# Side-chain swaps in a minibinder against an M15 metallopeptidase

A loop phenylalanine anchors a hydrophobic patch on the target, an M15 family metallopeptidase from Methylocystis. A 64-residue minibinder covers this patch with its strands and helix, while its tail reaches a cluster of target aspartates.

Target sequence: MRVPYLDFDGKTQIGALIVAKSAARAVAAAFQEIYDSRKFRIYRMSLIDDFGGDDARSMAANNTSAFNCRTTDRGAMSRHAYGMAVDINPVQNPYREGNLTEPEAGRAYDEPSERRSDIVGIIVDGDVVTRAFARQGWRWGGRWKRSIDYQHFSNDGH

Starting binder: MRVVGFEVIDKNTLRLIFENGEKVELYVPDFRDLHGQKFDDPAELFRRILTHLFRNQDTPSRRP

Modelled complex:
């Protein structure tokens, strides 16, 4: 699917995502609401294929992505493998578990004191990004307790 | 759980078949419209996606 976004320079871009057909309307509506607000910037939105399907390379490039066929360390397929999850600005919105931060550049944003709402590309609870996805029934990984995935939105909360 | 099969339904639709018999239809954009004809044939994009799919299933991540 193709969606508009405002990049870090304030320029309109067209992003590319692969999602489940059943999720396409919800994801399109969420990104359209975010774009229409002019309040949130996205760095890059390229298919994971530009990174050889490598999640770590995609995150390091600050790439907003959806489908990636990968497993979790718990033996299940990722929600991204179903096309039912989206990651937004991974550098400003890193995954955190204990002392682990992914991507590495995300260490600049992985503590609560580093997550000010006026930082370009940061997702905070109650902003236009979290509200747009919540309106579609999608859940934010930034509310997780043991691990925190600030970039992650999914239809089922996993 | 693993992806064990796939079907190309049309130029914009790739069906994945999971080990437990579940299926999902992915909406795949026309890549030419997004990147100035990076691919002339949608099947090339599907082949690259499928290649990454089978590699990635063997490399678990902590991240969901």

All structures and effects on binding come from computational prediction, not measurement. Every swap is made in the binder and judged against the working design, the best one so far.

## 1. Positions 25 and 52

With aspartate in place of Glu25 and asparagine in place of His52, the design shows a predicted gain in affinity. Asp25 keeps the backbone hydrogen bond to target Lys21. Asn52 still hydrogen-bonds to target Asp49, but no longer packs against it or bonds to the backbone of target Gly52. These contacts do not explain the gain. Both swaps are carried forward.

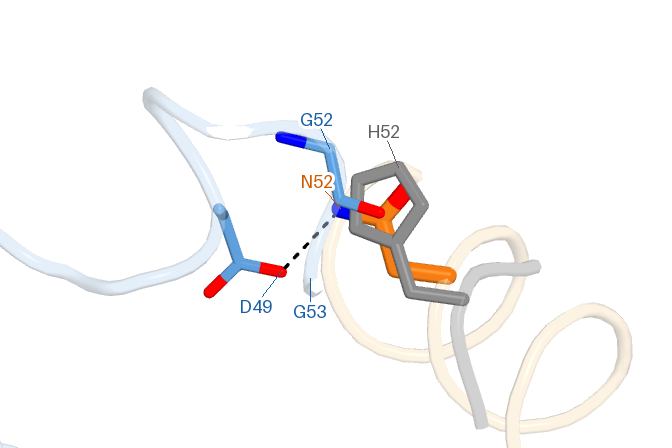
Asparagine (orange) in place of His52 (gray), with target Asp49, Gly52 and Gly53 (blue). Only one of the repeated predictions is pictured each time, with dashes for its possible hydrogen bonds; the text follows the consensus of the predictions, so the two can differ.

## 2. Positions 22 and 56

The binder bearing tryptophan in place of Glu22 and serine in place of Asn56 is predicted to engage the target about as tightly as the working design does. Trp22 loses a hydrogen bond to target Tyr82 and only grazes it. Ser56, though shorter, preserves the bond to the backbone of target Gly53. Neither swap is kept.

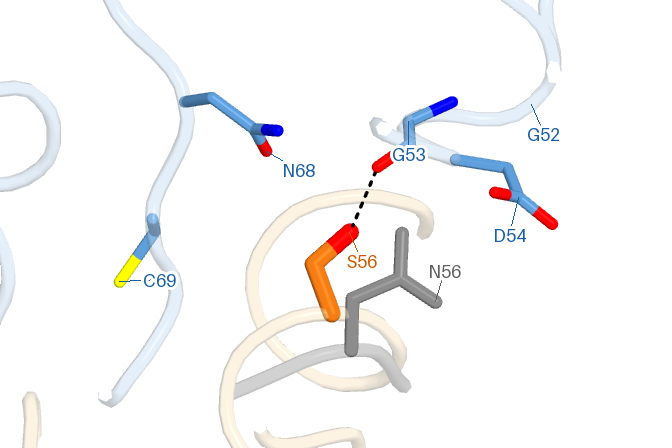
Serine in place of Asn56, near target Gly53, Asp54 and Asn68.

## 3. Positions 18, 56 and 57

Tyrosine in place of Phe18, histidine in place of Asn56 and glutamate in place of Gln57 render the binder less potent in predicted binding. Tyr18 adds a hydrogen bond to the backbone of target Ala81, but His56 and Glu57 lose the bonds to target Gly53 and Thr71. The losses along the helix may outweigh the addition, and the swaps are dropped.

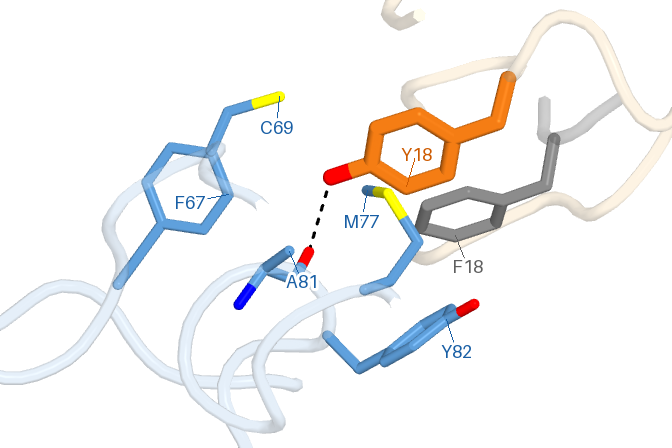
Tyrosine in place of Phe18, among target Cys69, Met77, Ala81 and Tyr82.

## 4. Position 24

Arginine in place of Val24 makes predicted binding much weaker. Valine rests against target Ala20 and Tyr82, whereas arginine retains only Tyr82, and binder Met1 and Phe18 lose contact with target Met77. A long, charged side chain probably fits poorly in this compact, nonpolar spot. Valine stays.

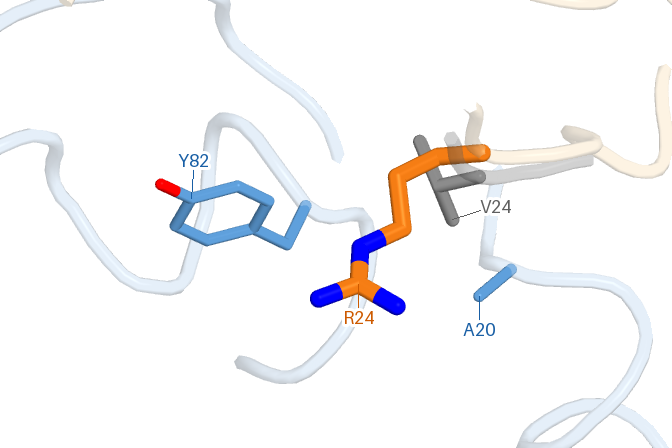
Arginine in place of Val24, beside target Ala20 and Tyr82.

## 5. Positions 31, 35 and 59

Tryptophan in place of Phe31, aspartate in place of His35 and arginine in place of Thr59 give a computed gain in affinity. Positions 31 and 35 have no lasting target contact before or after. Thr59 only brushes target Thr71, while Arg59 forms a salt bridge with target Asp54. Binder Arg62 also gains one with target Glu97. No single swap can be credited, and all three are kept.

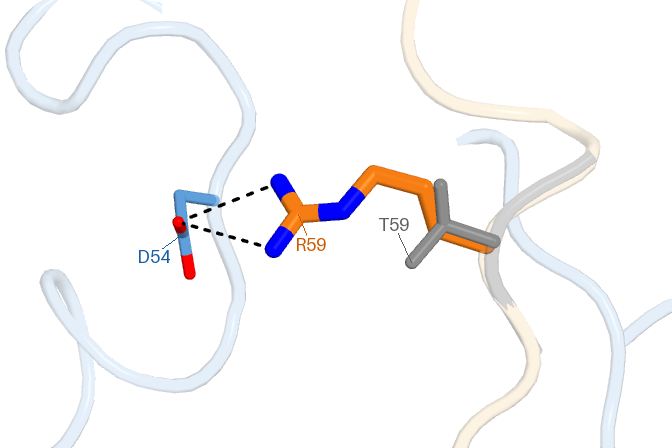
Arginine in place of Thr59, with target Asp54.

## 6. Position 59

The binder bearing glutamine in place of Arg59 is expected to hold the target about as tightly as the working design does. The salt bridge to target Asp54 disappears at no evident cost, suggesting that it does not by itself account for the previous gain. Arg59 stays.

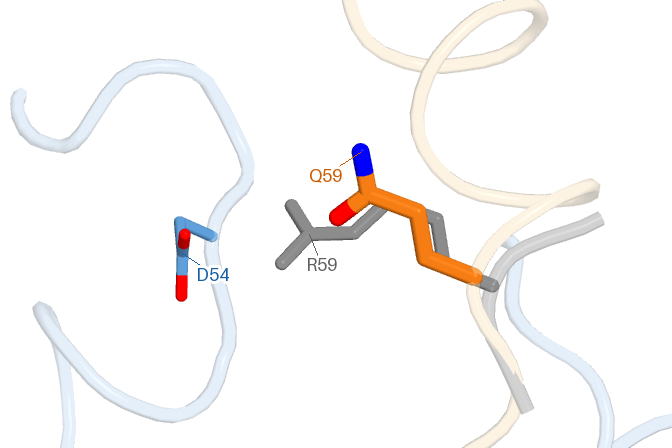
Glutamine in place of Arg59, with target Asp54.

## 7. Positions 22, 24 and 49

Arginine in place of Glu22, alanine in place of Val24 and asparagine in place of Ile49 leave the binder far less potent in modelled binding. Arg22 settles against target Tyr82, but Ala24 hardly reaches that ring and loses target Ala20, while polar Asn49 gives up target Ile18. Reduced hydrophobic packing is the likely cause. The swaps are discarded.

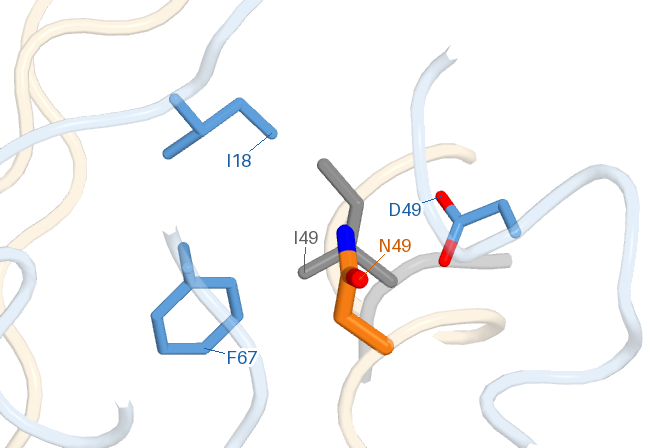
Asparagine in place of Ile49, near target Ile18, Asp49 and Phe67.

## 8. Positions 52, 57 and 61

Arginine in place of each of Asn52, Gln57 and Ser61 makes computed binding much weaker. Arg52 trades a hydrogen bond with target Asp49 for a salt bridge, and position 57 shifts from target Cys69 to Gly53. Arg61 pairs with target Asp55 and Glu102 but loses a backbone bond to target Thr71. The bulky side chains may disturb the fit more than their charges help. None is kept.

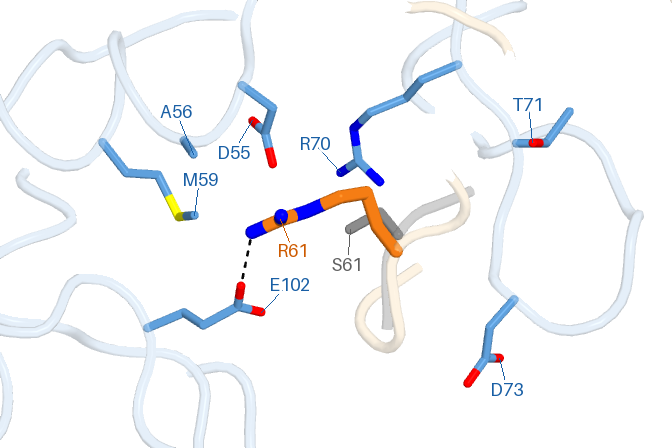
Arginine in place of Ser61, among target Asp55, Arg70, Thr71, Asp73 and Glu102.

## 9. Positions 18, 52 and 55

With methionine in place of Phe18, aspartate in place of Asn52 and methionine in place of Arg55, predicted affinity is essentially unchanged. Met18 keeps target Tyr82 but loses target Met77, and Met55 drops a hydrogen bond to the backbone of target Gly52. Asp52 sets a like charge beside target Asp49 where there was a hydrogen bond. The contacts do not show why this is tolerated. The working design stands.

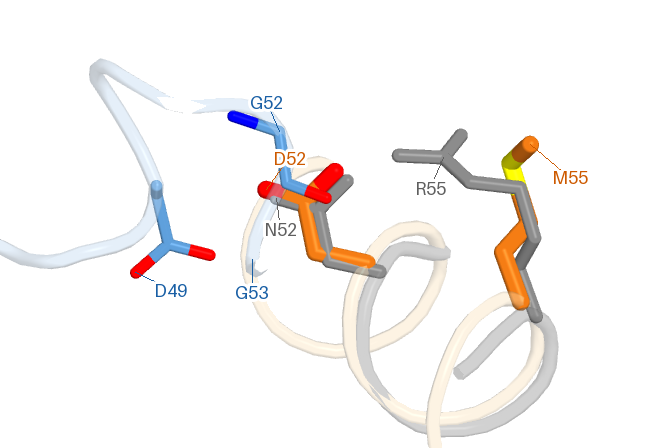
Aspartate in place of Asn52 and methionine in place of Arg55, with target Asp49, Gly52 and Gly53.

## 10. Position 11

The binder bearing glutamate in place of Lys11 is predicted to engage the target more tightly than the working design does. Neither side chain makes steady contact with the target from this loop, so the effect is presumably indirect, perhaps through the charge reversal. Glu11 is carried forward.

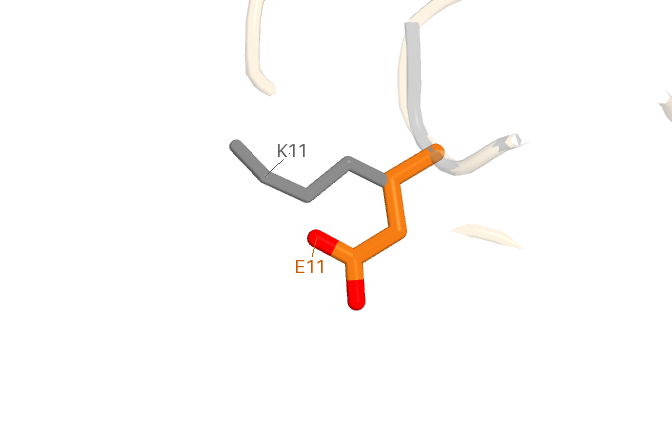
Glutamate in place of Lys11, with no target residue near enough to draw.

## 11. Position 25

Glutamate in place of Asp25 renders the binder neither more nor less potent in predicted binding. Both residues lie against target Lys21 and pair with its backbone, a bond that either side-chain length allows. Asp25 stays.

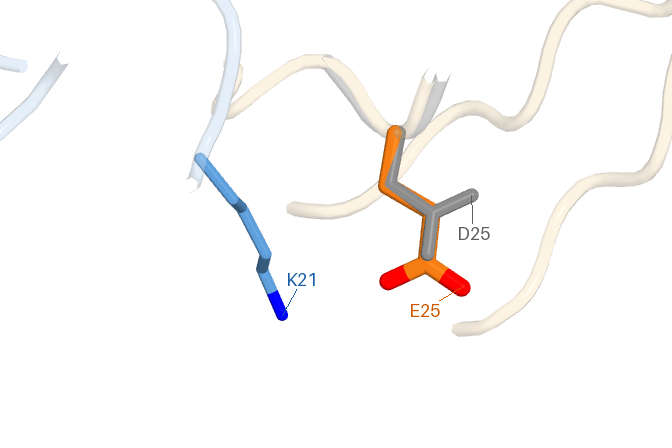
Glutamate in place of Asp25, beside target Lys21.

## 12. Positions 25 and 52

Glutamate in place of Asp25 and histidine in place of Asn52 make modelled binding weaker. Because Glu25 alone is neutral, the loss points to histidine. It retains the hydrogen bond to target Asp49, but packs against that residue instead of target Gly53. The smaller asparagine seems better suited to this glycine-rich turn, and neither swap is kept.

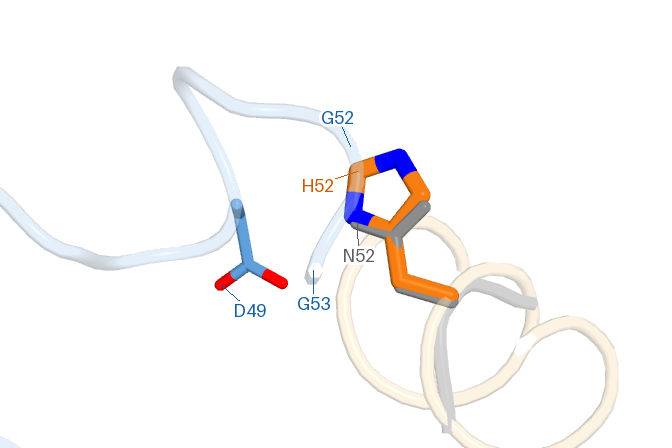
Histidine in place of Asn52, with target Asp49, Gly52 and Gly53.

## 13. Positions 27, 48 and 49

Phenylalanine in place of Tyr27, isoleucine in place of Arg48 and valine in place of Ile49 bring a large predicted loss in affinity. Phe27 keeps the backbone pairing with target Val19 but loses target Met1, and the following binder loop sheds contacts with target Arg2 and Leu47. Ile48 packs more fully against target Asp49, and Val49 touches target Phe67 as well as Ile18. The loosened loop may matter, but no one swap can be blamed. All are dropped.

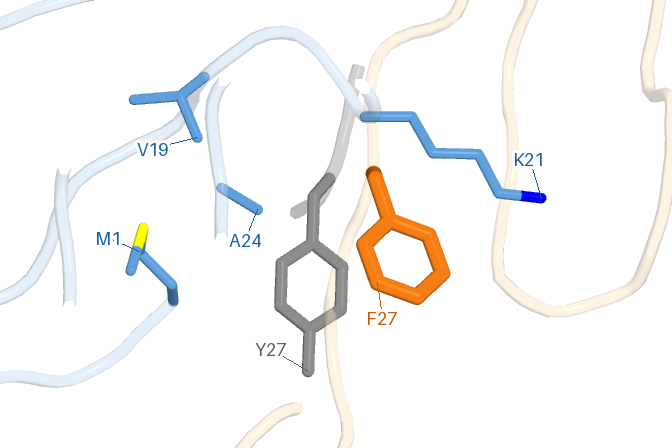
Phenylalanine in place of Tyr27, near target Met1, Val19, Lys21 and Ala24.

## 14. Positions 25 and 26

The binder bearing glutamate in place of Asp25 and valine in place of Leu26 is expected to bind less tightly than the working design does. Glu25, neutral on its own, here forms a salt bridge with target Lys21, so valine is the likelier cause. It still touches target Ile18 and Phe67, but binder Thr13 loses target Lys21 and binder Val24 loses target Ala20. The shorter side chain may shift the strand. Neither swap is kept.

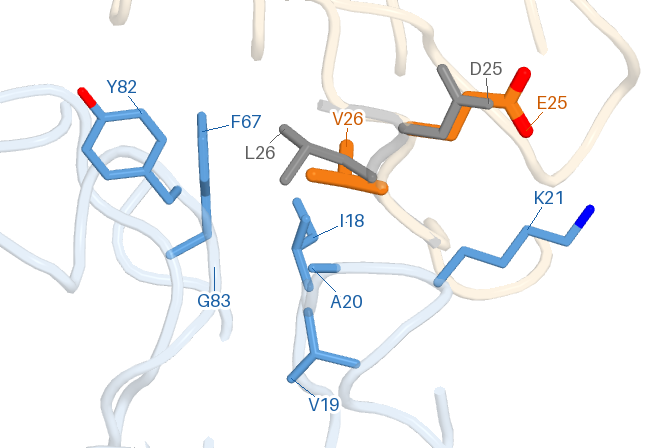
Valine in place of Leu26 and glutamate in place of Asp25, with target Ile18, Val19, Lys21 and Phe67.

## 15. Positions 37 and 41

Methionine in place of Gln37 and serine in place of Asp41 render the binder more potent in predicted binding. Gln37 has no stable target contact, whereas Met37 lies against target Asp49 and Asp50 and hydrogen-bonds to Asp50 through its own backbone. Position 41 remains out of contact. The added surface plausibly explains the gain, although Met37 is not tested alone. Both swaps are kept.

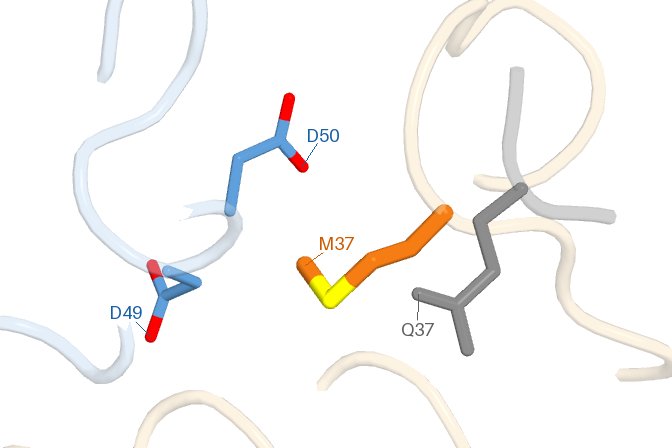
Methionine in place of Gln37, with target Asp49 and Asp50.

## 16. Positions 48 and 64

Glutamate in place of Arg48 and arginine in place of Pro64 make no appreciable difference to computed binding. Position 48 only skims target Asp49 with either charge. Arg64 preserves the backbone bond to target Arg70 and the contact with target Trp144, and also reaches target His158. Neither swap is adopted.

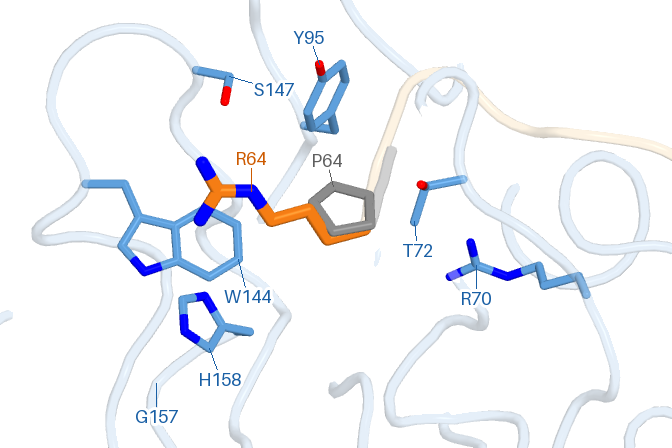
Arginine in place of Pro64, near target Arg70, Trp144 and His158.

## The final design

Design 15 is the best overall, with a confidently modelled interface and far stronger predicted binding than the starting binder. It carries Glu11, Asp25, Trp31, Asp35, Met37, Ser41, Asn52 and Arg59.

Final binder: MRVVGFEVIDENTLRLIFENGEKVDLYVPDWRDLDGMKFDSPAELFRRILTNLFRNQDRPSRRP

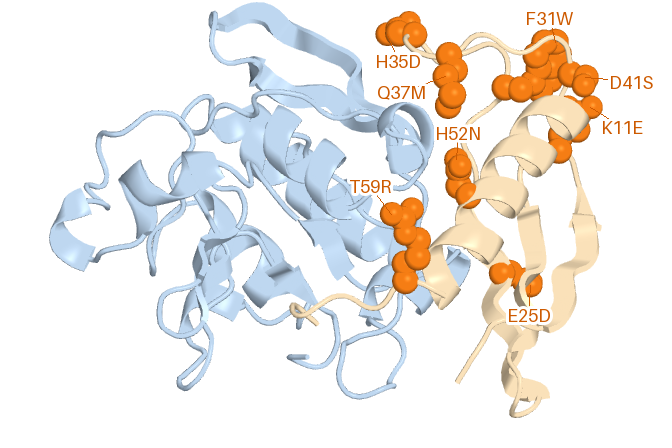
The final complex, with the target pale blue, the binder pale orange and the side chains that differ from the start as orange spheres.

## What this target wants

The predictions favor a binder strand that pairs with the backbone of target Val19 and Lys21, supported by well-fitted hydrophobic side chains. The evidence is clearest for binder Val24, against target Ala20, and binder Leu26, against target Ile18 and Phe67. Binder Tyr27 and Ile49 also look worth preserving, though they are changed only alongside other positions.

Near the target's Asp49 to Gly53 stretch, the predictions favor a compact polar residue at binder position 52, a small hydrogen-bonding one at 56 and probably methionine at 37. Away from the interface, they prefer glutamate to lysine at 11. Binder Arg63 forms salt bridges with target Asp55, Asp87 and Asp149, but is never swapped, so its importance is inferred from contacts alone.

The predictions argue against shrinking the hydrophobic side chains of the central patch or making them polar, and against bulk at position 52. Extra salt bridges are no reliable route to higher predicted affinity, especially when they come at the expense of packing or backbone hydrogen bonds.